Mutations in a minibinder designed against serine O-acetyltransferase

The target was serine O-acetyltransferase from Microbacteriaceae.

Target sequence: MDLQGNVTAGTGAASLTPGAVLRTVLTARYSAVFLYRLSQRTGRWLPFLAGLIKQFNQFLTGADLAWQSSAGSGLVLFHPSGVVIGPDVRLGRDCKIQQGVTLGGLGSSHGAPPASPTIGNRVAVGAGARVIGKIELADDCEVGANAVVTKSGPAGWVAVGIPATWRARSEHRQPQ

Starting binder sequence: DAERRYRALSPEARRNLRVFARRLDENPDIPDPDRMVRHFVRYAERAYGDRDPRARRDVRDLRYLARRYVDYLQQ

Structure prediction before any mutation:
Amino acid sequence: MDLQGNVTAGTGAASLTPGAVLRTVLTARYSAVFLYRLSQRTGRWLPFLAGLIKQFNQFLTGADLAWQSSAGSGLVLFHPSGVVIGPDVRLGRDCKIQQGVTLGGLGSSHGAPPASPTIGNRVAVGAGARVIGKIELADDCEVGANAVVTKSGPAGWVAVGIPATWRARSEHRQPQ
Amino acid sequence: DAERRYRALSPEARRNLRVFARRLDENPDIPDPDRMVRHFVRYAERAYGDRDPRARRDVRDLRYLARRYVDYLQQ
Repeated sequence: MDLQGNVTAGTGAASLTPGAVLRTVLTARYSAVFLYRLSQRTGRWLPFLAGLIKQFNQFLTGADLAWQSSAGSGLVLFHPSGVVIGPDVRLGRDCKIQQGVTLGGLGSSHGAPPASPTIGNRVAVGAGARVIGKIELADDCEVGANAVVTKSGPAGWVAVGIPATWRARSEHRQPQ
Repeated sequence: DAERRYRALSPEARRNLRVFARRLDENPDIPDPDRMVRHFVRYAERAYGDRDPRARRDVRDLRYLARRYVDYLQQ
């Protein structure tokens, strides 16, 4: 609805065409998320087949999206190439992920549960960032490009740097 | 009174308060807790504080609960 609404709101000369709609739907960002959702549904009954769908998605789009993870509605992978979402990662609604992002756990030792991040709603993760370990990013967090995040982030904070530090948005300088 | 306010929060507000508390707990370099409370409350005002009366109550309850948690940690 929002995408079609925006395209429909264009000028009369830029009226919606079947080709423009088809091109938008066939973008890598929609394909990667579609196959991710399909693999999750398949994995409830046929885990082996879900793994094949994940491998096909990775071949097609470059995104390595574990079907065992979860993400709320509205996930956007602007450029799916190089995105890794490990098993047991949880994302909330309306998250936006750039290329080359890794959301993953630390390797588990014998019998220990996986240490994977939990990410809230409307979190934006910049290109090449790593969000690693058993940490929580609350709602409306932002992760800067190439940041390496190993600590939890409170709602509305921004993480930058390697290793990342969290800053309150009111302390963050205005973008250029 | 704190228990009642906490249970009355929306699920989103409760989750954000829990992560606020967790960030304070993950503290090898103690941040300024008064500044953290101020920022958390400003976030809550921006995120919830518009026209809905329940959302305004959540902001008041979050302010109280966040302050009380910081006070608890400082004892």

All structures and binding outcomes described here are computed predictions, with no experimental measurements behind them.

The first round tested R68E in helix 4 of the binder, where Arg68 had no steady contact with the target. The mutation was predicted to make the design bind worse. Glu68 made no steady contact either, so the contacts did not explain the loss.

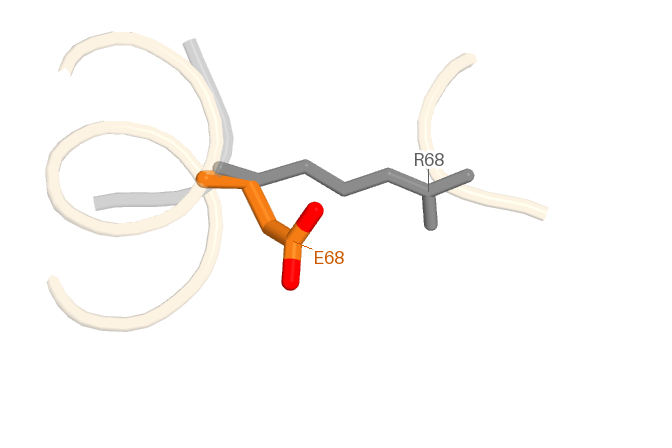
R68E, with no target residue close enough to draw; close-ups show the old side chain in gray, the new one in orange and target residues in blue. Only one of the repeated predictions is pictured each time, with dashes for its possible hydrogen bonds; the text goes by what most predictions agree on, which may be fewer bonds.

Round two introduced A47R in helix 3, where Ala47 had no lasting contact with the target. Versus the starting design, the variant was predicted to be the stronger binder. Arg47 formed a salt bridge with the target's Asp140 and packed against its Arg122. The added reach and charge pairing probably outweighed repulsion between the arginines, and A47R was carried forward.

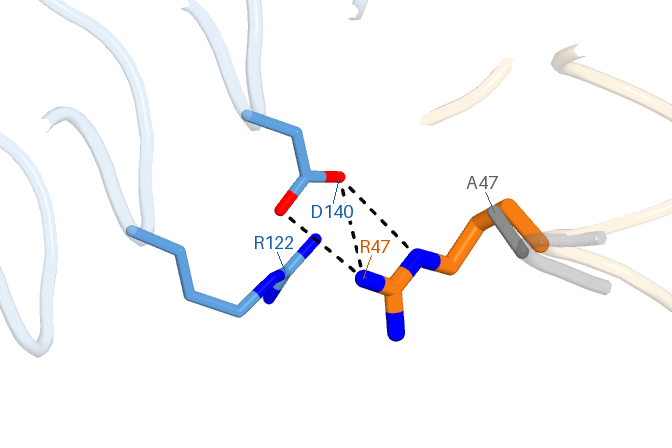
A47R with the target's Arg122 and Asp140.

Round three made E26L in helix 2. Glu26 had packed against the target's Ser152 and hydrogen-bonded to both its side chain and its backbone. Against the best design so far, E26L lost heavily on predicted binding. The variant could not be placed reliably on the target, possibly because a leucine side chain cannot form hydrogen bonds.

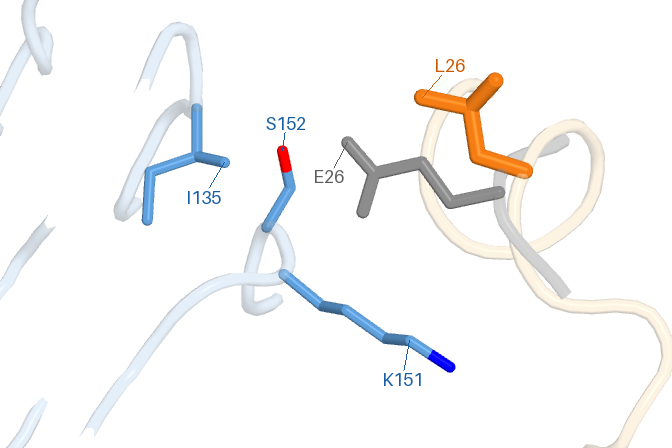
E26L with the target's Ile135, Lys151 and Ser152.

In round four, R47Y replaced the arginine that paired with the target's Asp140 and lay against Arg122. As a variant of the best design so far, it was a much weaker binder in the prediction. No dependable bound arrangement emerged. Since the small alanine had been tolerated here, a poorly fitting ring was a likelier cause than loss of the salt bridge alone.

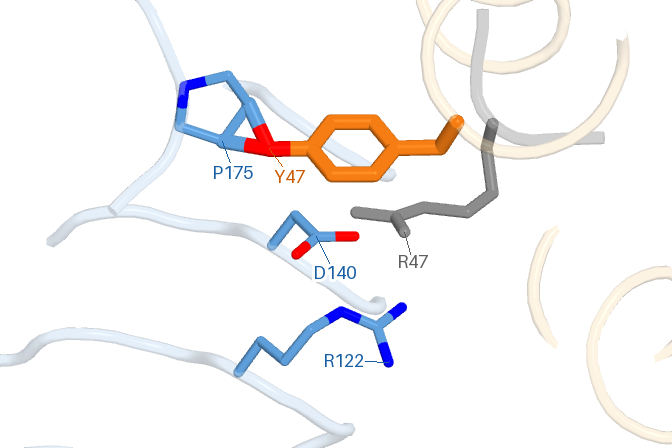
R47Y with the target's Arg122, Asp140 and Pro175.

The binder was next altered by N16D in helix 2, where Asn16 had hydrogen-bonded to the side chain and backbone of the target's Asp139 and packed against that residue and Ala155. Its predicted grip was greatly loosened, and its position on the target became uncertain. Aspartate keeps the shape of asparagine but lacks its hydrogen-bond donor, and its charge was probably repelled by Asp139.

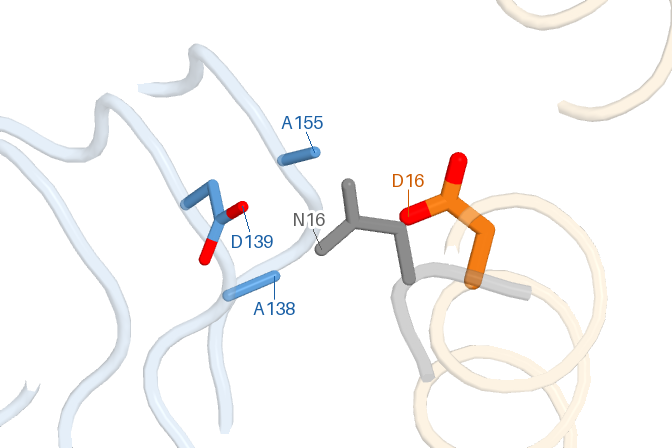
N16D with the target's Ala138, Asp139 and Ala155.

Round six tested H39F in helix 3, where His39 rested against the target's Trp157 and Ala168. The binder ended up binding worse in the model. Phe39 kept the contact with Ala168 but lost Trp157, suggesting that the larger, more hydrophobic ring fitted this surface less well.

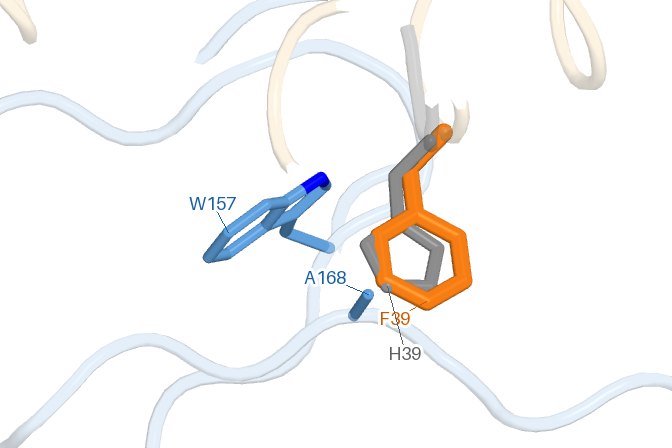
H39F with the target's Trp157 and Ala168.

Round seven made R22Y in helix 2. Arg22 had packed against the target's Glu136, formed a salt bridge with it, and hydrogen-bonded to Ser152 and the backbone of Lys134. The mutation was predicted to make the design bind far worse, and no reliable complex was obtained. A neutral, rigid tyrosine probably could not replace a flexible, charged side chain that donates hydrogen bonds in several directions.

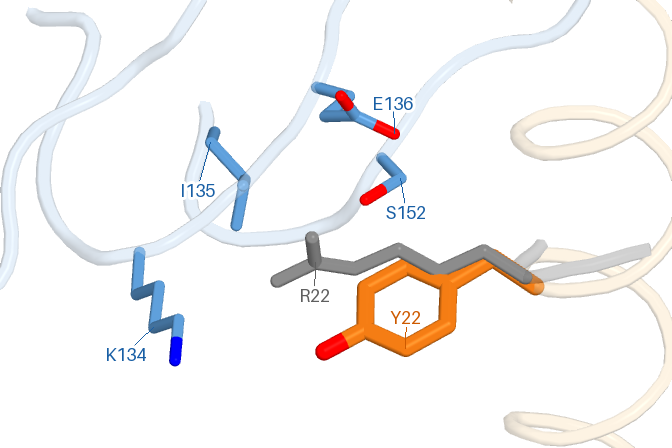
R22Y with the target's Lys134, Ile135, Glu136 and Ser152.

Round eight tested R47F, again replacing the arginine beside the target's Arg122 and Asp140. Versus the best design so far, the variant was predicted to be by far the weaker binder. Its placement was unresolved, as with tyrosine, which pointed to the aromatic ring rather than the hydroxyl as the difficulty.

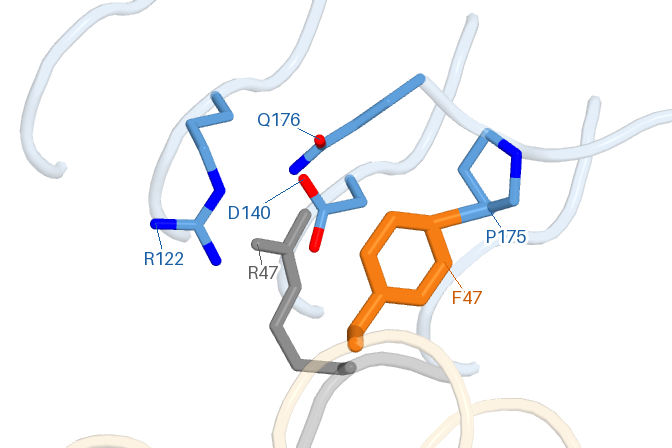
R47F with the target's Arg122, Asp140, Pro175 and Gln176.

In round nine, E26H replaced the glutamate that hydrogen-bonded to the target's Ser152. Against the best design so far, it lost by a wide margin on computed binding, and the model settled on no trustworthy complex. Histidine can form hydrogen bonds, so this result and E26L together suggested a need for the particular geometry or charge of glutamate.

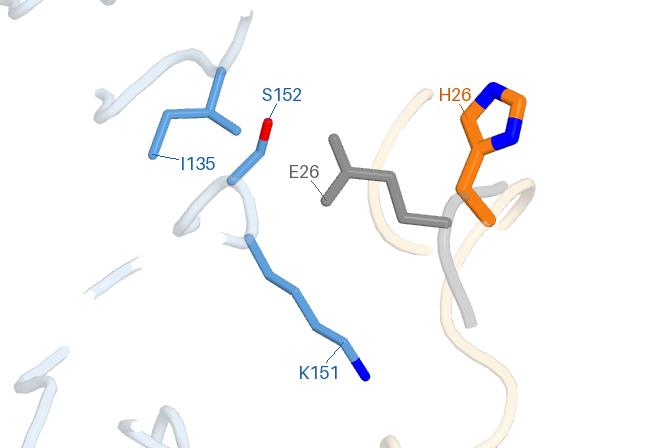
E26H with the target's Ile135, Lys151 and Ser152.

Round ten introduced R47E, reversing the charge of the residue that bridged to the target's Asp140 and touched Arg122. This variant was predicted to be a much weaker binder and had no well-defined position on the target. Repulsion from Asp140 may have outweighed any attraction to Arg122.

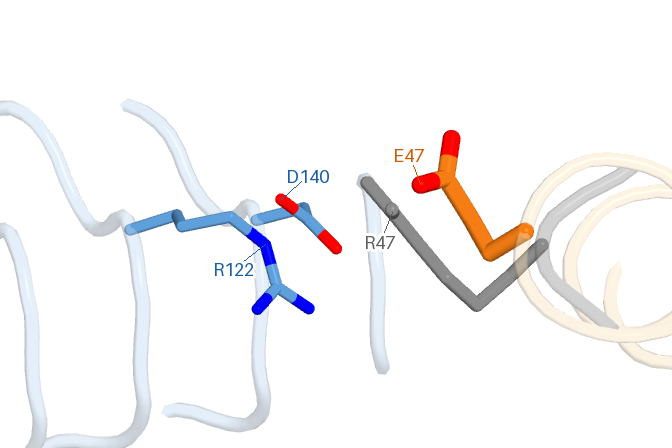
R47E with the target's Arg122 and Asp140.

The binder was then altered by R23S in helix 2, where Arg23 had hydrogen-bonded to the backbone of the target's Ser152 and packed against Pro154. Its predicted grip was greatly tightened. Ser23 kept those interactions and also packed against Gly153 and hydrogen-bonded to its backbone. Elsewhere, the binder's Asn27 gained a hydrogen bond to the Ser152 backbone, its Ile30 reached Trp157, and its Met36 reached Pro154. The smaller side chain probably let the binder settle closer to this target loop. R23S joined A47R in the best design so far.

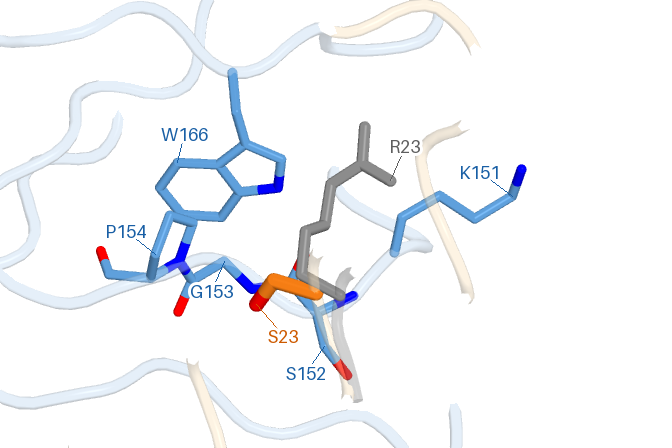
R23S with the target's Lys151, Ser152, Gly153, Pro154 and Trp166.

Round twelve tested D50G in a binder loop, where Asp50 had no steady contact with the target. The binder ended up with about the same predicted binding as before. Gly50 also stayed clear of the target, so the lost charge and added flexibility seemed to matter little. The mutation was not kept.

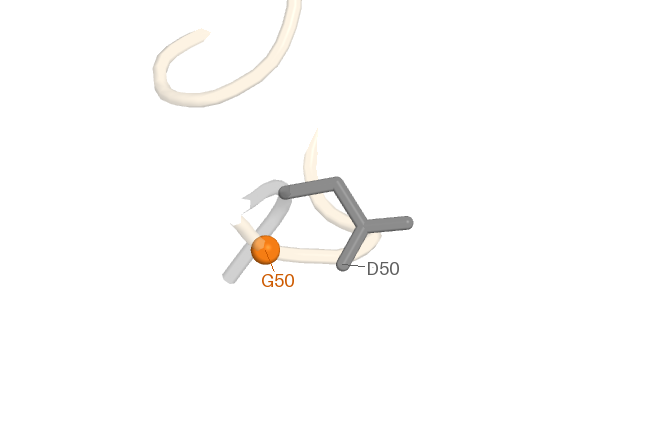
D50G, with no target residue close enough to draw.

Round thirteen made V41A in helix 3, at a valine with no persistent target contact. The mutation made no appreciable difference to predicted binding and was not retained. Ala41 did not engage the target either, consistent with a position outside the interface.

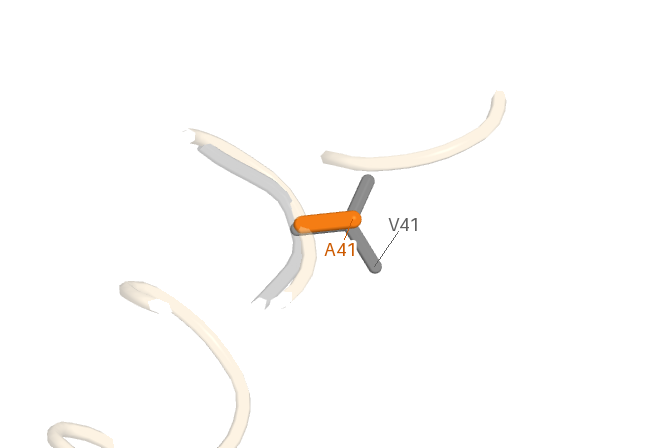
V41A, with no target residue near enough to be shown.

Round fourteen introduced M36V in helix 3, where Met36 packed against the target's Pro154 and Trp157. Versus the best design so far, the variant was predicted to be about as good a binder. The shorter Val36 kept Trp157 but lost Pro154, while the binder's Arg42 gained a salt bridge with the target's Glu171. These changes may have offset each other, and methionine was retained.

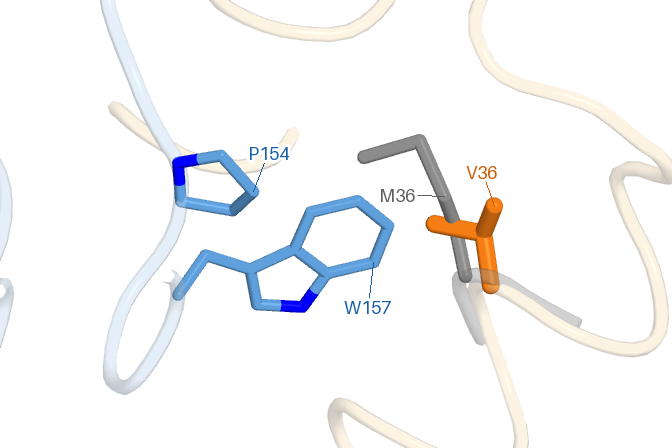
M36V with the target's Pro154 and Trp157.

In round fifteen, R47N replaced the arginine that still paired with the target's Asp140 and packed against Arg122. Against the best design so far, it roughly tied on predicted binding and was not adopted. Asn47 only grazed Asp140, so the salt bridge appeared dispensable, at least with Ser23 present. A compact, neutral side chain may have avoided the problems of rings and negative charge, although those were tested before R23S.

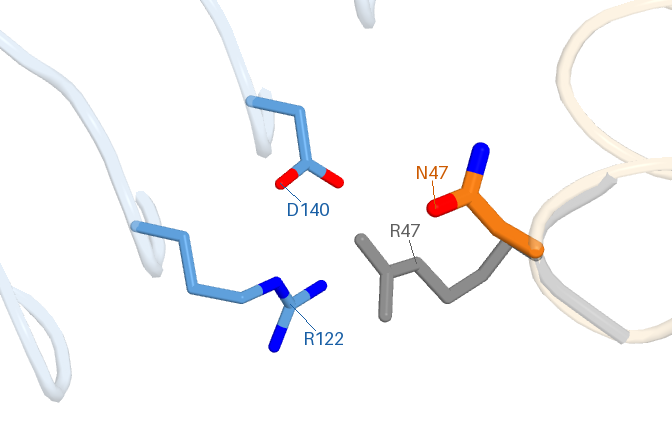
R47N with the target's Arg122 and Asp140.

Round sixteen tested R35A in helix 3, where Arg35 only brushed the target's Gln174. The variant was predicted to be a similarly effective binder and was not kept. Ala35 made no steady contact, suggesting that the arginine's marginal one had contributed little.

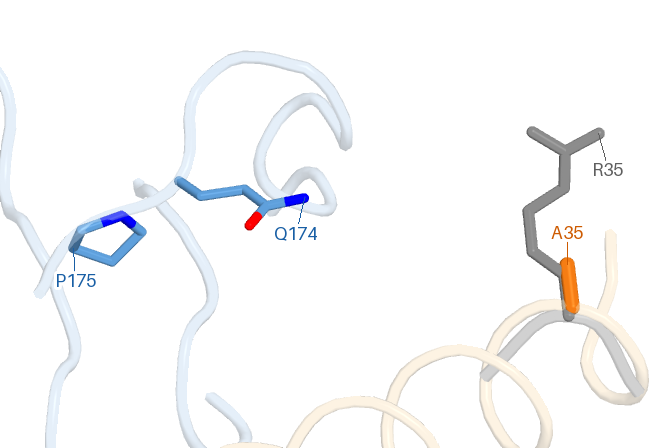
R35A with the target's Gln174 and Pro175.

The best design overall carried R23S and A47R. It was predicted to bind far better than the starting design, with a confidently modelled interface.

Final binder sequence: DAERRYRALSPEARRNLRVFARSLDENPDIPDPDRMVRHFVRYAERRYGDRDPRARRDVRDLRYLARRYVDYLQQ

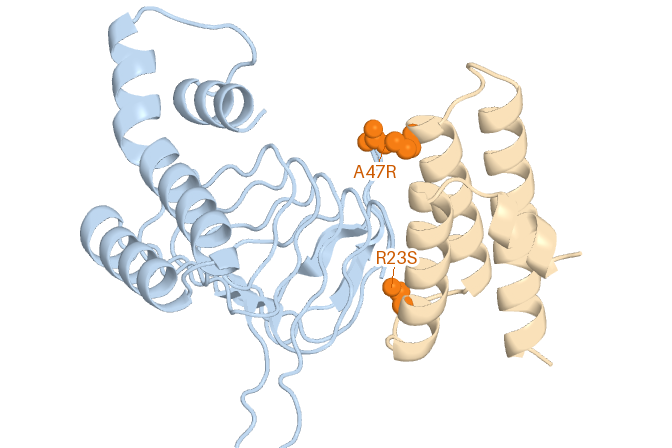
The final complex, with the target in pale blue, the binder in pale orange and the side chains changed by R23S and A47R as orange spheres.

The predictions favored a binder whose helix 2 made closely matched polar contacts with the target's loops: a neutral amide at position 16 for Asp139, arginine at 22 for Glu136, and glutamate at 26 for Ser152. At 23 they favored a small hydrogen-bonding serine against the target's Ser152 to Pro154 stretch. The binder's Arg15 and Arg18 also paired with the target's Asp139 and Glu136, and its Val19 and Tyr43 added packing, but these positions were not varied.

In helix 3, the predictions favored histidine over phenylalanine at 39 and accepted either methionine or valine at 36, both positions lying against the target's Trp157. Position 47, beside the target's Asp140, suited arginine, or asparagine in the design carrying Ser23. They disfavored negative charge at 16 and 47, aromatic rings at 22 and 47, and leucine or histidine at 26. Binder positions 35, 41 and 50 tolerated smaller residues, but the predicted loss with R68E indicated that a residue without target contacts was not necessarily free to change.